# Designing a minibinder against a PAS fold-4 domain-containing protein

The target is a bacterial PAS fold-4 domain-containing protein, shown here as a sequence that may be one domain of it.

Target sequence: MNEVVYTIDAGDRLFSANDAWDRFASENSSPHLNANTVCHRLLWDFIQDSETCLLHATLLGRVRSGRSIRNLPFRCDSPGLRRFMEMDITDLGDGIIEYRCRLIKTEVREPVPLLADSVRADERLLRMCSWCKKIDAGNNVWLEIEDFILRRNLFAAQPIPRITHTICDTCVKLLDDQT

Starting binder, the first baseline: SRAERVKEELYRRLGEEWERRGGDVKEAREAAYEVTEEMIREHPDLREELLYALYYYLSFLSNLP

Predicted starting complex, target first:
Amino acid sequence: MNEVVYTIDAGDRLFSANDAWDRFASENSSPHLNANTVCHRLLWDFIQDSETCLLHATLLGRVRSGRSIRNLPFRCDSPGLRRFMEMDITDLGDGIIEYRCRLIKTEVREPVPLLADSVRADERLLRMCSWCKKIDAGNNVWLEIEDFILRRNLFAAQPIPRITHTICDTCVKLLDDQT
Amino acid sequence: SRAERVKEELYRRLGEEWERRGGDVKEAREAAYEVTEEMIREHPDLREELLYALYYYLSFLSNLP
């Protein structure tokens, strides 16, 4: 996979995105999120929780003060495919900040049979980390999406449980190390 | 396979909702629940595949890559 590269301007608006961005969006079943449709929009329009926004703003402050972010781990998965990625955030001058994302490794996940005696709590609102994409299972345990659904037998849940976003403490520490 | 064709139809409808909502991420996420519930009613034997597709789509929309 070629590196996915996008930039923002001094006003935090998406300024450019490369061809690999369009291919990556399509690979994530989101071809409508192509460069033409996302450019000129505020970066903040694409981040769903205030904690993640605050951490992004903190990282941008560091980069804008002259200190690049390198090799920052993150996740961007699709069904059956875990993607372990890293990003660099650098100042290109004239107010333009570059995000450069690379794939480090993938893990293919096969469906796991449901456990016959699985017991589920009444889970109508699930907390997902916006950085590593794991779901809060309680007791400081965060599970991959596929593992959470199987262990909690959410396939029978109605209505479909809703996702709210936050940042898990592992990712908070990771991002704090960068600031 | 039929599961793949149904998932492709889900993603097509999600794209249509994105366009209809003018690219508003919060409205598109809400529409994703509605479309997925409808598609599960149409294909109840594919509930598992559709639920995975929905949650990974929402995870992609939660933050930029």

Every structure, contact and binding outcome below comes from a structure prediction model; none has been measured in a laboratory.

## The loops and helix 3

Q: What happens when the binder takes three mutations together: D24Y in the loop before helix 2, E48L in helix 3 and N63I in the C-terminal loop?

A: Predicted binding is greatly reduced, so the baseline stays. Asn63 hydrogen-bonds to target His56 and to the backbone of target Ser130. Ile63 packs against Ser130 and Trp131 instead, and a hydrocarbon side chain cannot replace those hydrogen bonds, which probably hurts. Position 24 stays only loosely near target Arg41, and Leu48 rests on target Phe155 just as Glu48 does. The contacts change most at 63, but the variant does not isolate it.

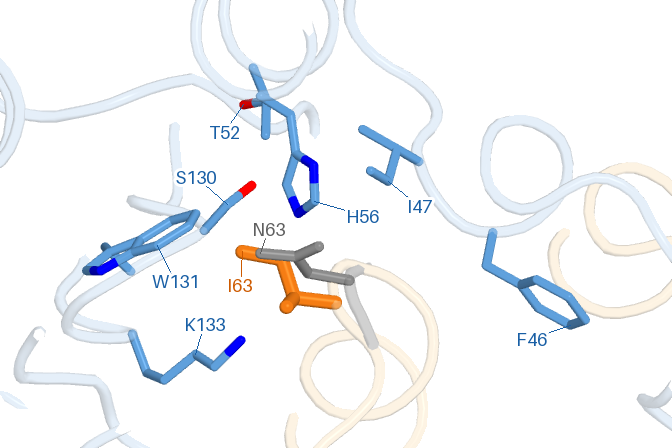
Close-up of N63I, with the old side chain in gray, the new one in orange and target residues, including His56, Ser130 and Trp131, in blue. These views use one predicted model apiece and draw its polar contacts as dashes; a bond that most other predictions lack is treated as absent in the text.

Q: In the middle of helix 2, how does the single mutation E37W fare?

A: It is disfavored by the calculation, and the baseline is kept. The side chain of Glu37 hydrogen-bonds to the backbone of target Ile160 and packs on that residue. Trp37 still covers Ile160 and reaches target Gln158, but the hydrogen bond is gone. A likely reason is that the bulky ring gives up a charged, hydrogen-bonding group at a spot that uses one.

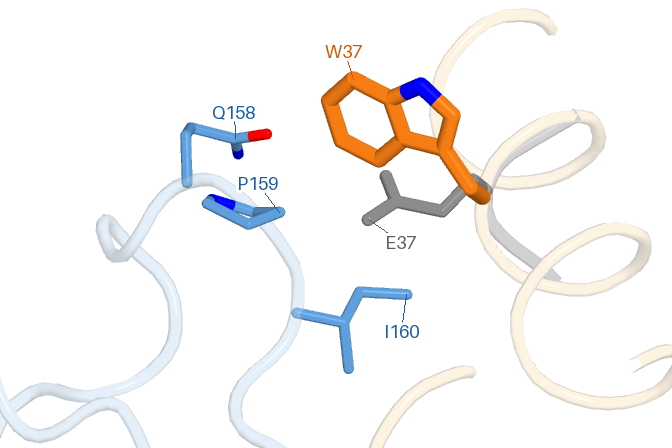
Close-up of E37W, with target residues Gln158, Pro159 and Ile160.

Q: What if R47K and L51T in helix 3 are combined with P65V at the C-terminus?

A: Computed binding goes down, and the baseline does not change. Lys47 reproduces every contact of Arg47: hydrogen bonds to the backbone of target Phe155 and Ala157, and packing on Phe155. Thr51 keeps Phe155 but loses target Leu154 and Ile160. Val65 loses the backbone hydrogen bond to target Tyr6 and the packing on Trp21 and Phe24, though it now touches Tyr6 and Cys76. The losses at 51 and 65 may both contribute; the variant cannot separate them.

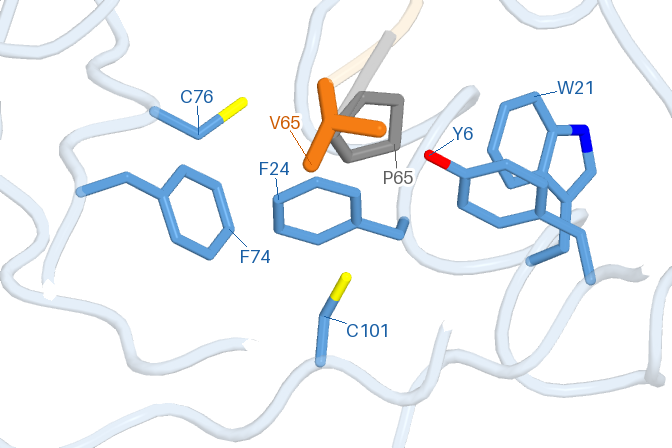
Close-up of P65V, with target residues including Tyr6, Trp21, Phe24 and Phe74.

## The His32 contact and the helix 2 face

Q: Near the end of helix 3, what does Y57F do on its own?

A: Predicted affinity decreases sharply, so Tyr57 stays in the baseline. Tyr57 both hydrogen-bonds to target His32 and packs on it. Phenylalanine differs only by lacking the hydroxyl, so it cannot make that hydrogen bond, and this is the probable cause. The model gives no reliable placement for Phe57, so whether its ring still meets His32 is unknown.

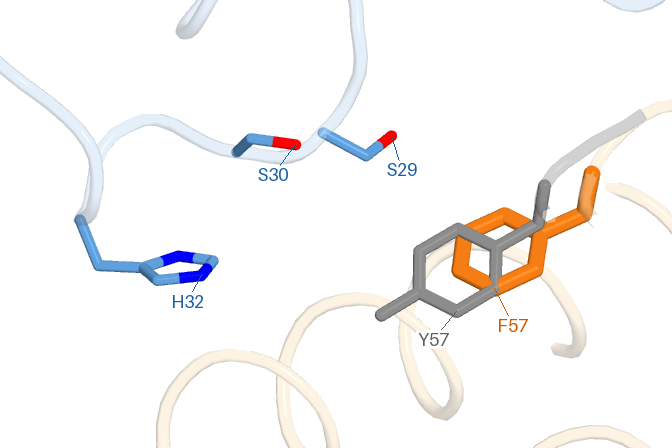
Close-up of Y57F, with target residues Ser29, Ser30 and His32.

Q: Now R29H and Y33F, both in helix 2, arrive with R47K in helix 3. Which way does the prediction move?

A: Predicted binding is improved, and all three mutations enter the baseline. Arg29 packs on target Gln48 and hydrogen-bonds to His165; His29 turns to target Ile163, packing on it and hydrogen-bonding to its backbone. Tyr33 gives up its own hydrogen bond to that backbone, while Phe33 adds packing on Ile163 to its contacts with Ile160 and Arg162. Lys47 keeps its two backbone hydrogen bonds. Elsewhere, binder Glu37 takes over from Glu30 as the salt-bridge partner of target Arg162. Closer nonpolar contact around Ile163 may help, but the gain belongs to the set.

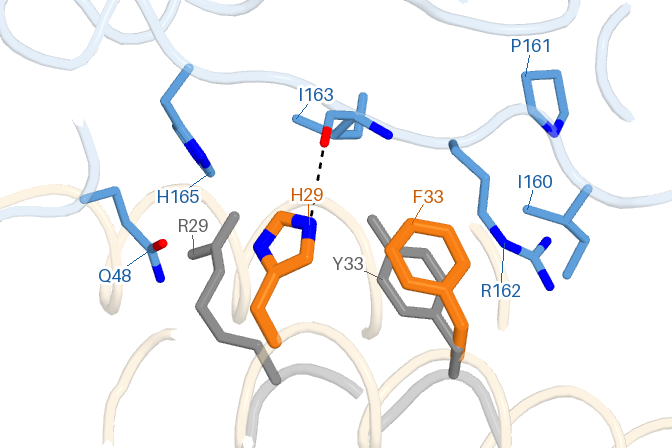
Close-up of Y33F and R29H, with target residues including Gln48, Ile160, Arg162, Ile163 and His165.

Q: Can K7L, in helix 1, matter if position 7 has no steady contact with the target?

A: By the prediction, yes: binding goes up, and Leu7 joins the baseline. Neither the lysine nor the leucine makes a steady target contact, so the interface does not explain the gain directly. Small shifts appear elsewhere. Binder Asn63, for example, exchanges a hydrogen bond to target His56 for one to the backbone of Ser130. Whether these shifts cause the improvement or merely accompany it is unclear.

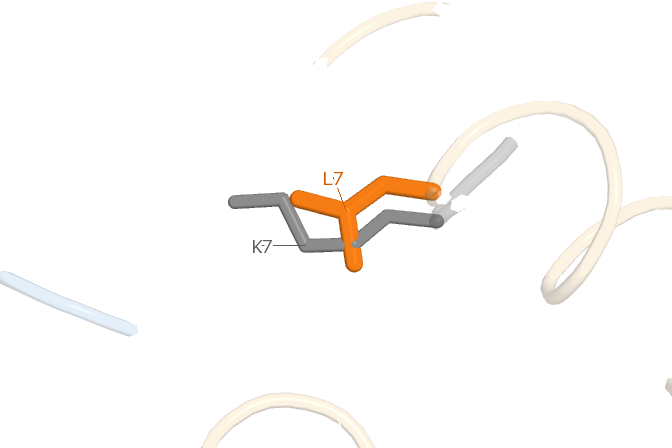
Close-up of K7L, where no target residue is close enough to be drawn.

Q: What follows from H29R, K47R and P65L together, two of which restore starting residues?

A: The calculation strongly disfavors the combination, and the baseline stands. Arg29 leaves target Ile163 for Gln48 and His165, while Arg47 retains both backbone hydrogen bonds and regains packing on Phe155. Leu65 loses the backbone hydrogen bond to target Tyr6 and the packing on Phe74 and Cys76. It gains contact with Tyr6, Trp21 and Cys101, and a backbone hydrogen bond to Lys133. Replacing the ring of proline with a longer, more flexible side chain may suit this end poorly, but no single mutation can be blamed.

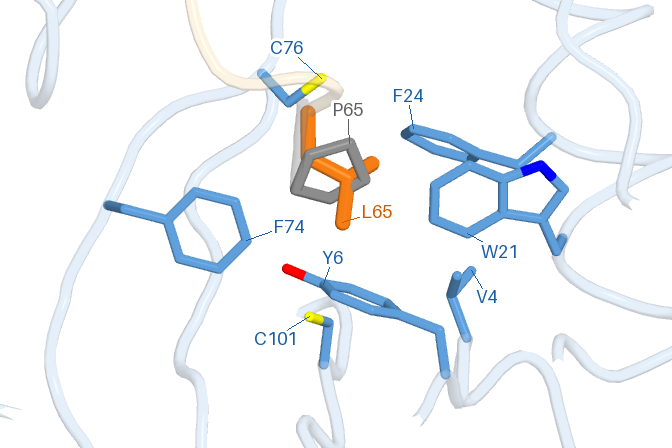
Close-up of P65L, with target residues including Tyr6, Trp21, Phe24, Phe74 and Cys101.

Q: What does the single mutation F33R do in helix 2?

A: It greatly reduces predicted binding; Phe33 remains. The phenylalanine packs on target Ile160, Arg162 and Ile163. Arg33 keeps the first two and hydrogen-bonds to the backbone of Ile160, but it loses Ile163 and puts a positive charge close to the positive charge of Arg162. That repulsion is a plausible reason for the drop, even though binder Glu30 now forms a salt bridge with Arg162.

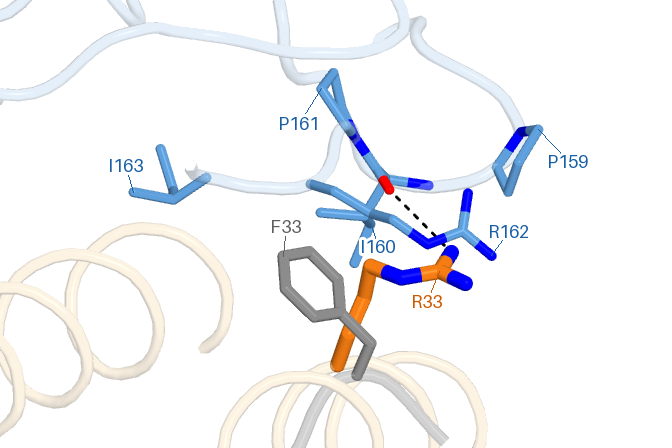
Close-up of F33R, with target residues including Ile160, Arg162 and Ile163.

## Helix 1 and the start of helix 2

Q: If V25A trims a side chain at the start of helix 2, is anything lost?

A: Predicted affinity decreases, and valine is retained. Val25 packs on target Phe46 and Gln48, whereas Ala25 only grazes Asp45 and Gln48. The smaller side chain probably leaves the nonpolar surface of Phe46 less well covered. New contacts appear elsewhere, including binder Trp18 against target Thr37, but they do not rescue the prediction.

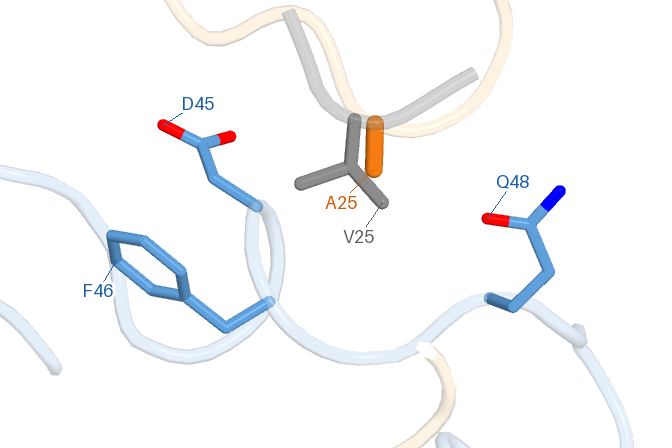
Close-up of V25A, with target residues Asp45, Phe46 and Gln48.

Q: How does the binder respond to Y11I and W18F in helix 1, joined by E30V in helix 2?

A: Computed binding goes up, and the three mutations become part of the baseline. Ile11 keeps the contact of Tyr11 with target Ser29 and adds Pro31. Phe18 stays on target His32 and Leu33, exchanging Phe46 for Thr37. Position 30 has no steady target contact before or after. A smaller aromatic ring may fit well beside His32 and Leu33, though the improvement cannot be assigned to any one of the three.

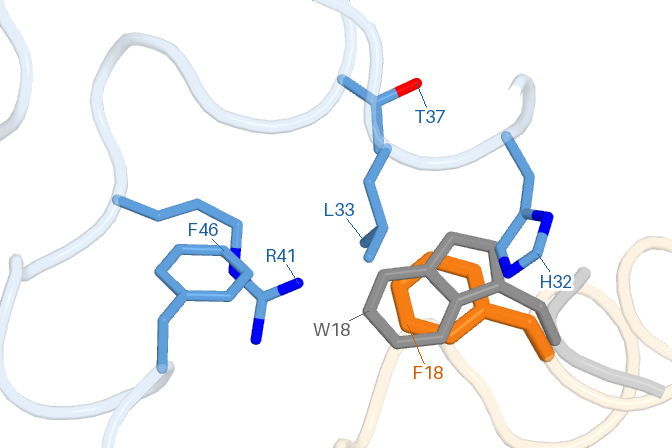
Close-up of W18F, with target residues including His32, Leu33, Thr37 and Phe46.

## Helix 3 and its neighbors

Q: What do H29R in helix 2 and Y57F and L58F in helix 3 do as a group?

A: Predicted binding is greatly reduced, and the baseline holds. In the baseline, His29 hydrogen-bonds to target Gln48 and the backbone of Ile163, Tyr57 engages His32, and Leu58 packs on Ile163. The model cannot place any of the three new side chains with confidence, so their contacts are unknown. The missing Tyr57 hydroxyl is a reasonable suspect, since Y57F alone also gives a large drop, but the other two may add to it.

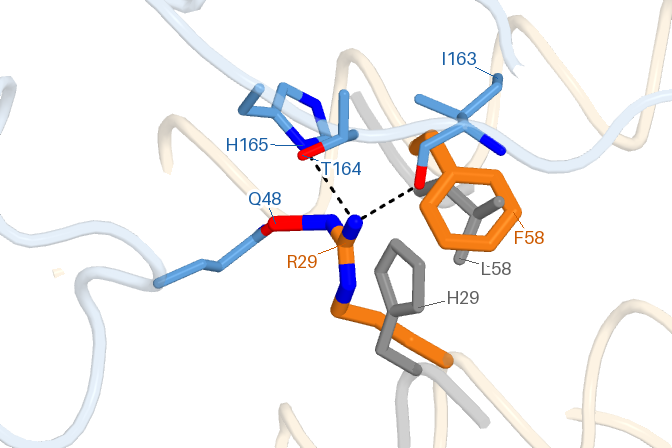
Close-up of H29R and L58F, with target residues Gln48, Ile163, Thr164 and His165.

Q: Suppose F18L in helix 1 is paired with Y52F and Y56F in helix 3. Do the rings matter more than the hydroxyls?

A: The variant cannot settle that, but predicted affinity decreases and the baseline is unchanged. Phe56 still packs on target Asp77, Ser78, Pro79 and Ile145, yet loses the hydrogen bonds Tyr56 makes to the side chain and backbone of Glu146. Phe52 loses only Pro79, and Leu18 only Thr37. The unmutated Tyr57 also loses its contacts with His32. Without its hydroxyl, position 56 cannot satisfy Glu146 in the same way, which may be part of the cost.

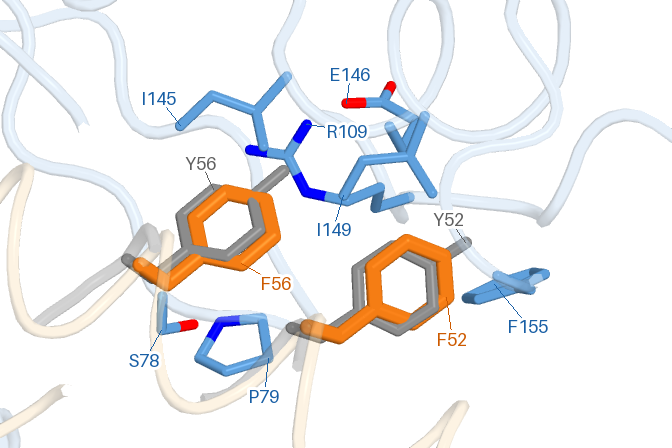
Close-up of Y56F and Y52F, with target residues including Pro79, Ile145, Glu146 and Phe155.

Q: What about L14H in helix 1 with Y57Q and S59I in helix 3?

A: The calculation disfavors this variant by a wide margin; the baseline remains. Leu14 sits only loosely near target His32. Tyr57 packs on and hydrogen-bonds to His32, and Ser59 touches Met128 and Lys133, with a backbone hydrogen bond to the latter. None of the replacements has a dependable predicted position. Glutamine is polar but has no aromatic ring to lay against His32, a possible factor among three untested separately.

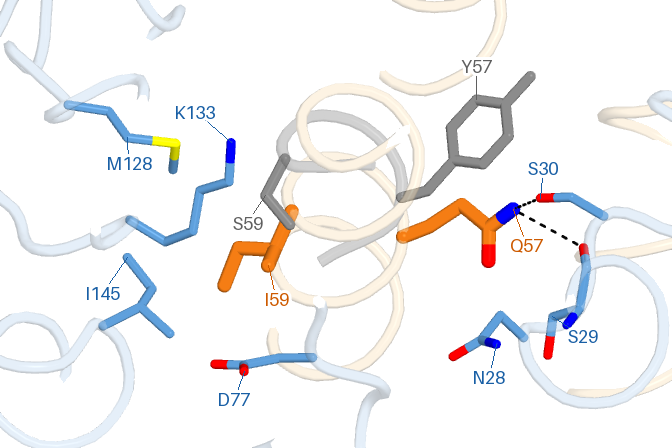
Close-up of S59I and Y57Q, with target residues including Ser30, Met128 and Lys133.

Q: And L58Q, alone in helix 3?

A: Predicted binding is reduced, so Leu58 stays. Both side chains pack on target Ile163, but glutamine is polar and probably a poorer partner for that nonpolar surface. Nearby, binder His29 loses its hydrogen bond to the backbone of Ile163 and leans on target Gln48 and His165 instead.

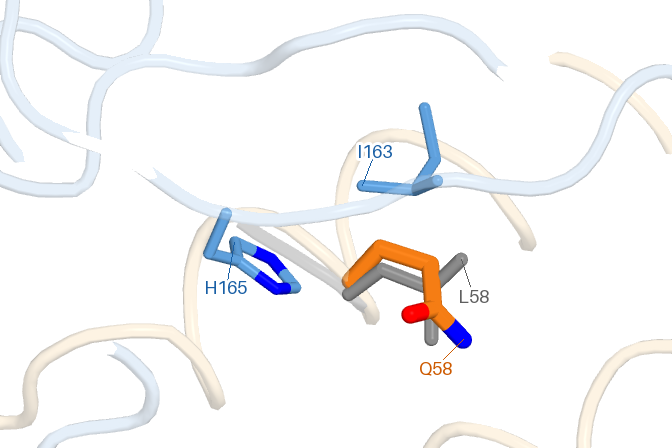
Close-up of L58Q, with target residues Ile163 and His165.

Q: Next come I11L and G15N in helix 1 and K26E in helix 2. How well are they tolerated?

A: Poorly: predicted affinity decreases by a large amount, and the baseline is kept. Ile11 packs on target Ser29 and Pro31, while Gly15 lies loosely near His32 and Lys26 near Gln48. No new side chain is placed reliably, so the contacts do not explain the result. Asparagine is bulkier than glycine and K26E reverses a charge, but the variant does not show which change matters.

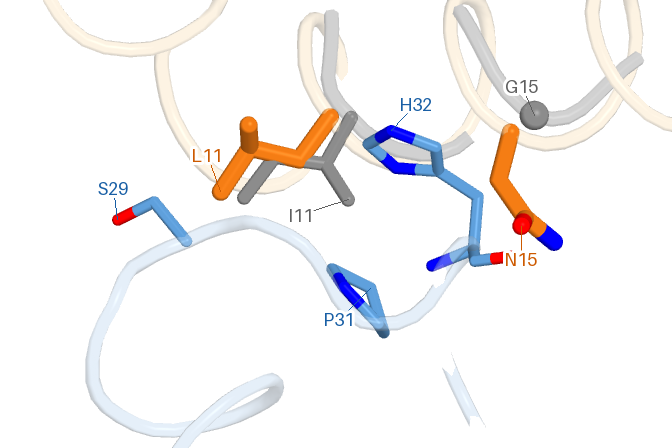
Close-up of I11L and G15N, with target residues Ser29, Pro31 and His32.

Q: What if L14M in helix 1 is combined with A53V and Y55V in helix 3?

A: Computed binding goes down steeply, leaving the baseline as it was. Tyr55 packs on seven target residues, among them Leu126, Ile145, Ile160 and Ile163, and hydrogen-bonds to the backbone of Pro161. Val55 reaches only Ile145 and Phe155, and has no hydroxyl. That loss of size and hydrogen bonding is the likeliest cause, though not an isolated one; positions 14 and 53 barely contact the target either way.

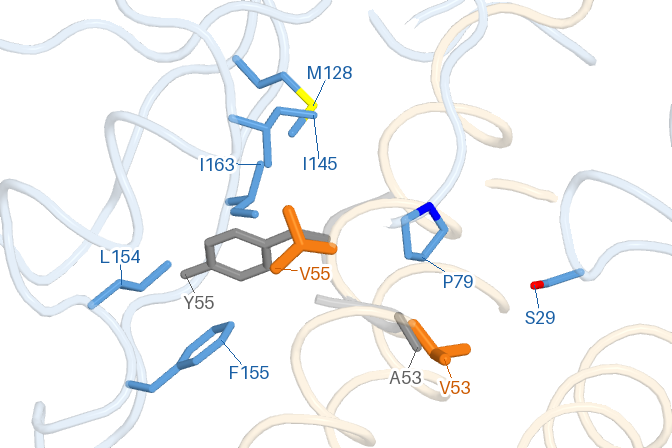
Close-up of Y55V and A53V, with target residues including Pro79, Ile145, Phe155 and Ile163.

Q: Does it help to return helix 2 to its starting residues with H29R and F33Y, adding E49R in helix 3?

A: No, predicted binding is reduced, and the baseline keeps His29 and Phe33. Arg29 moves from Ile163 to target Gln48 and His165. Tyr33 regains a hydrogen bond to the backbone of Ile163 but no longer packs on it. Position 49 has no steady target contact in either form. Weaker nonpolar cover of Ile163 fits the drop, with the credit again shared.

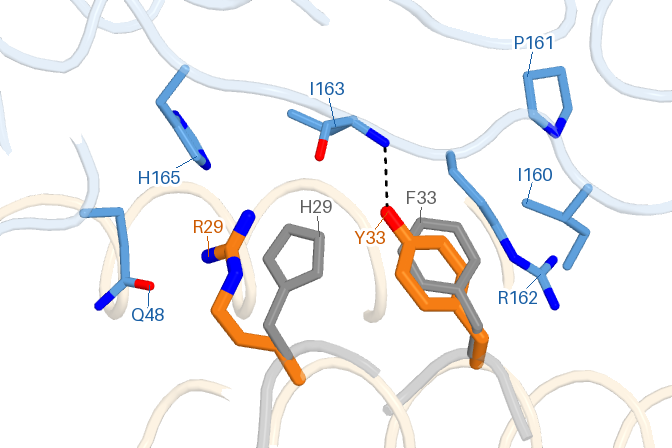
Close-up of F33Y and H29R, with target residues including Gln48, Arg162, Ile163 and His165.

Q: Finally, what do F18A in helix 1, F33I in helix 2 and A53L in helix 3 do together?

A: Predicted affinity falls sharply, and the baseline survives. Phe18 packs on target His32, Leu33 and Thr37, Phe33 on Ile160, Arg162 and Ile163, and Ala53 lies loosely by Pro79. The new side chains lack trustworthy positions. Alanine is probably too small to replace the ring at 18, but the other two mutations may also contribute.

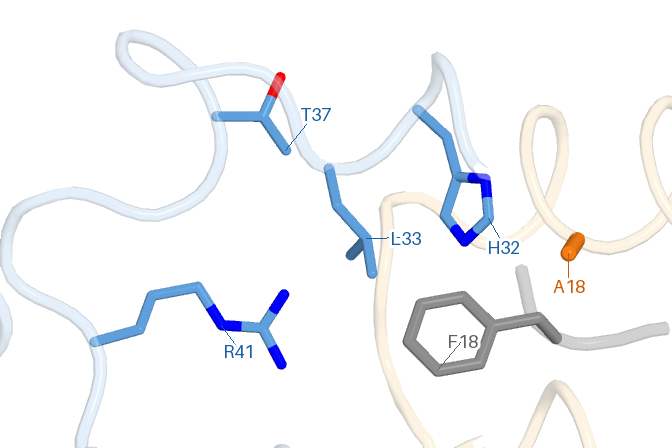
Close-up of F18A, with target residues His32, Leu33, Thr37 and Arg41.

The best design overall is therefore the baseline set by Y11I, W18F and E30V, which also carries K7L, R29H, Y33F and R47K. Its predicted binding is far better than that of the starting binder.

Final design: SRAERVLEELIRRLGEEFERRGGDVKEAHVAAFEVTEEMIREHPDLKEELLYALYYYLSFLSNLP

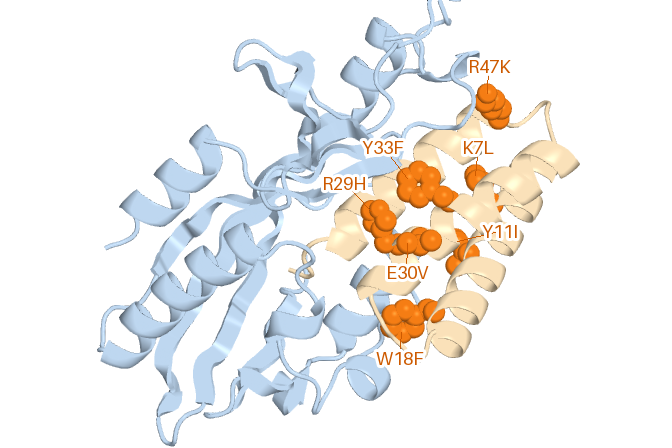
The whole final complex, with the target in pale blue, the binder in pale orange and the side chains that differ from the start as orange spheres.

## What this target wants from a binder

The predictions favor a tyrosine at binder position 57, where both ring and hydroxyl meet target His32; removing the hydroxyl alone is costly. They favor a nonpolar aromatic at 33, against Ile160 and Ile163, and clearly disfavor a positive charge there, beside Arg162. Valine at 25 is preferred to alanine for covering Phe46, leucine at 58 to glutamine for Ile163, and glutamate at 37 to tryptophan. These lessons rest on single mutations, except that the preference for phenylalanine over tyrosine or isoleucine at 33 comes from combinations.

Other lessons are less certain because mutations came together. Phenylalanine at 18, histidine at 29, tyrosine at 55 and 56, asparagine at 63 and proline at 65 all belong to the best design, and each variant that replaces one of them is predicted to bind less well. Position 47 stays open: lysine and arginine make the same backbone hydrogen bonds, and lysine appears in both improved and reduced variants.

In practice, the predictions favor nonpolar side chains that fill the surface around Ile160 and Ile163, and tyrosines where a ring and a hydrogen bond are both used. They advise against trimming those side chains or adding positive charge near Arg162. Leucine at 7 is a reminder that a residue with no target contact can still shift the prediction, for reasons the contacts do not show.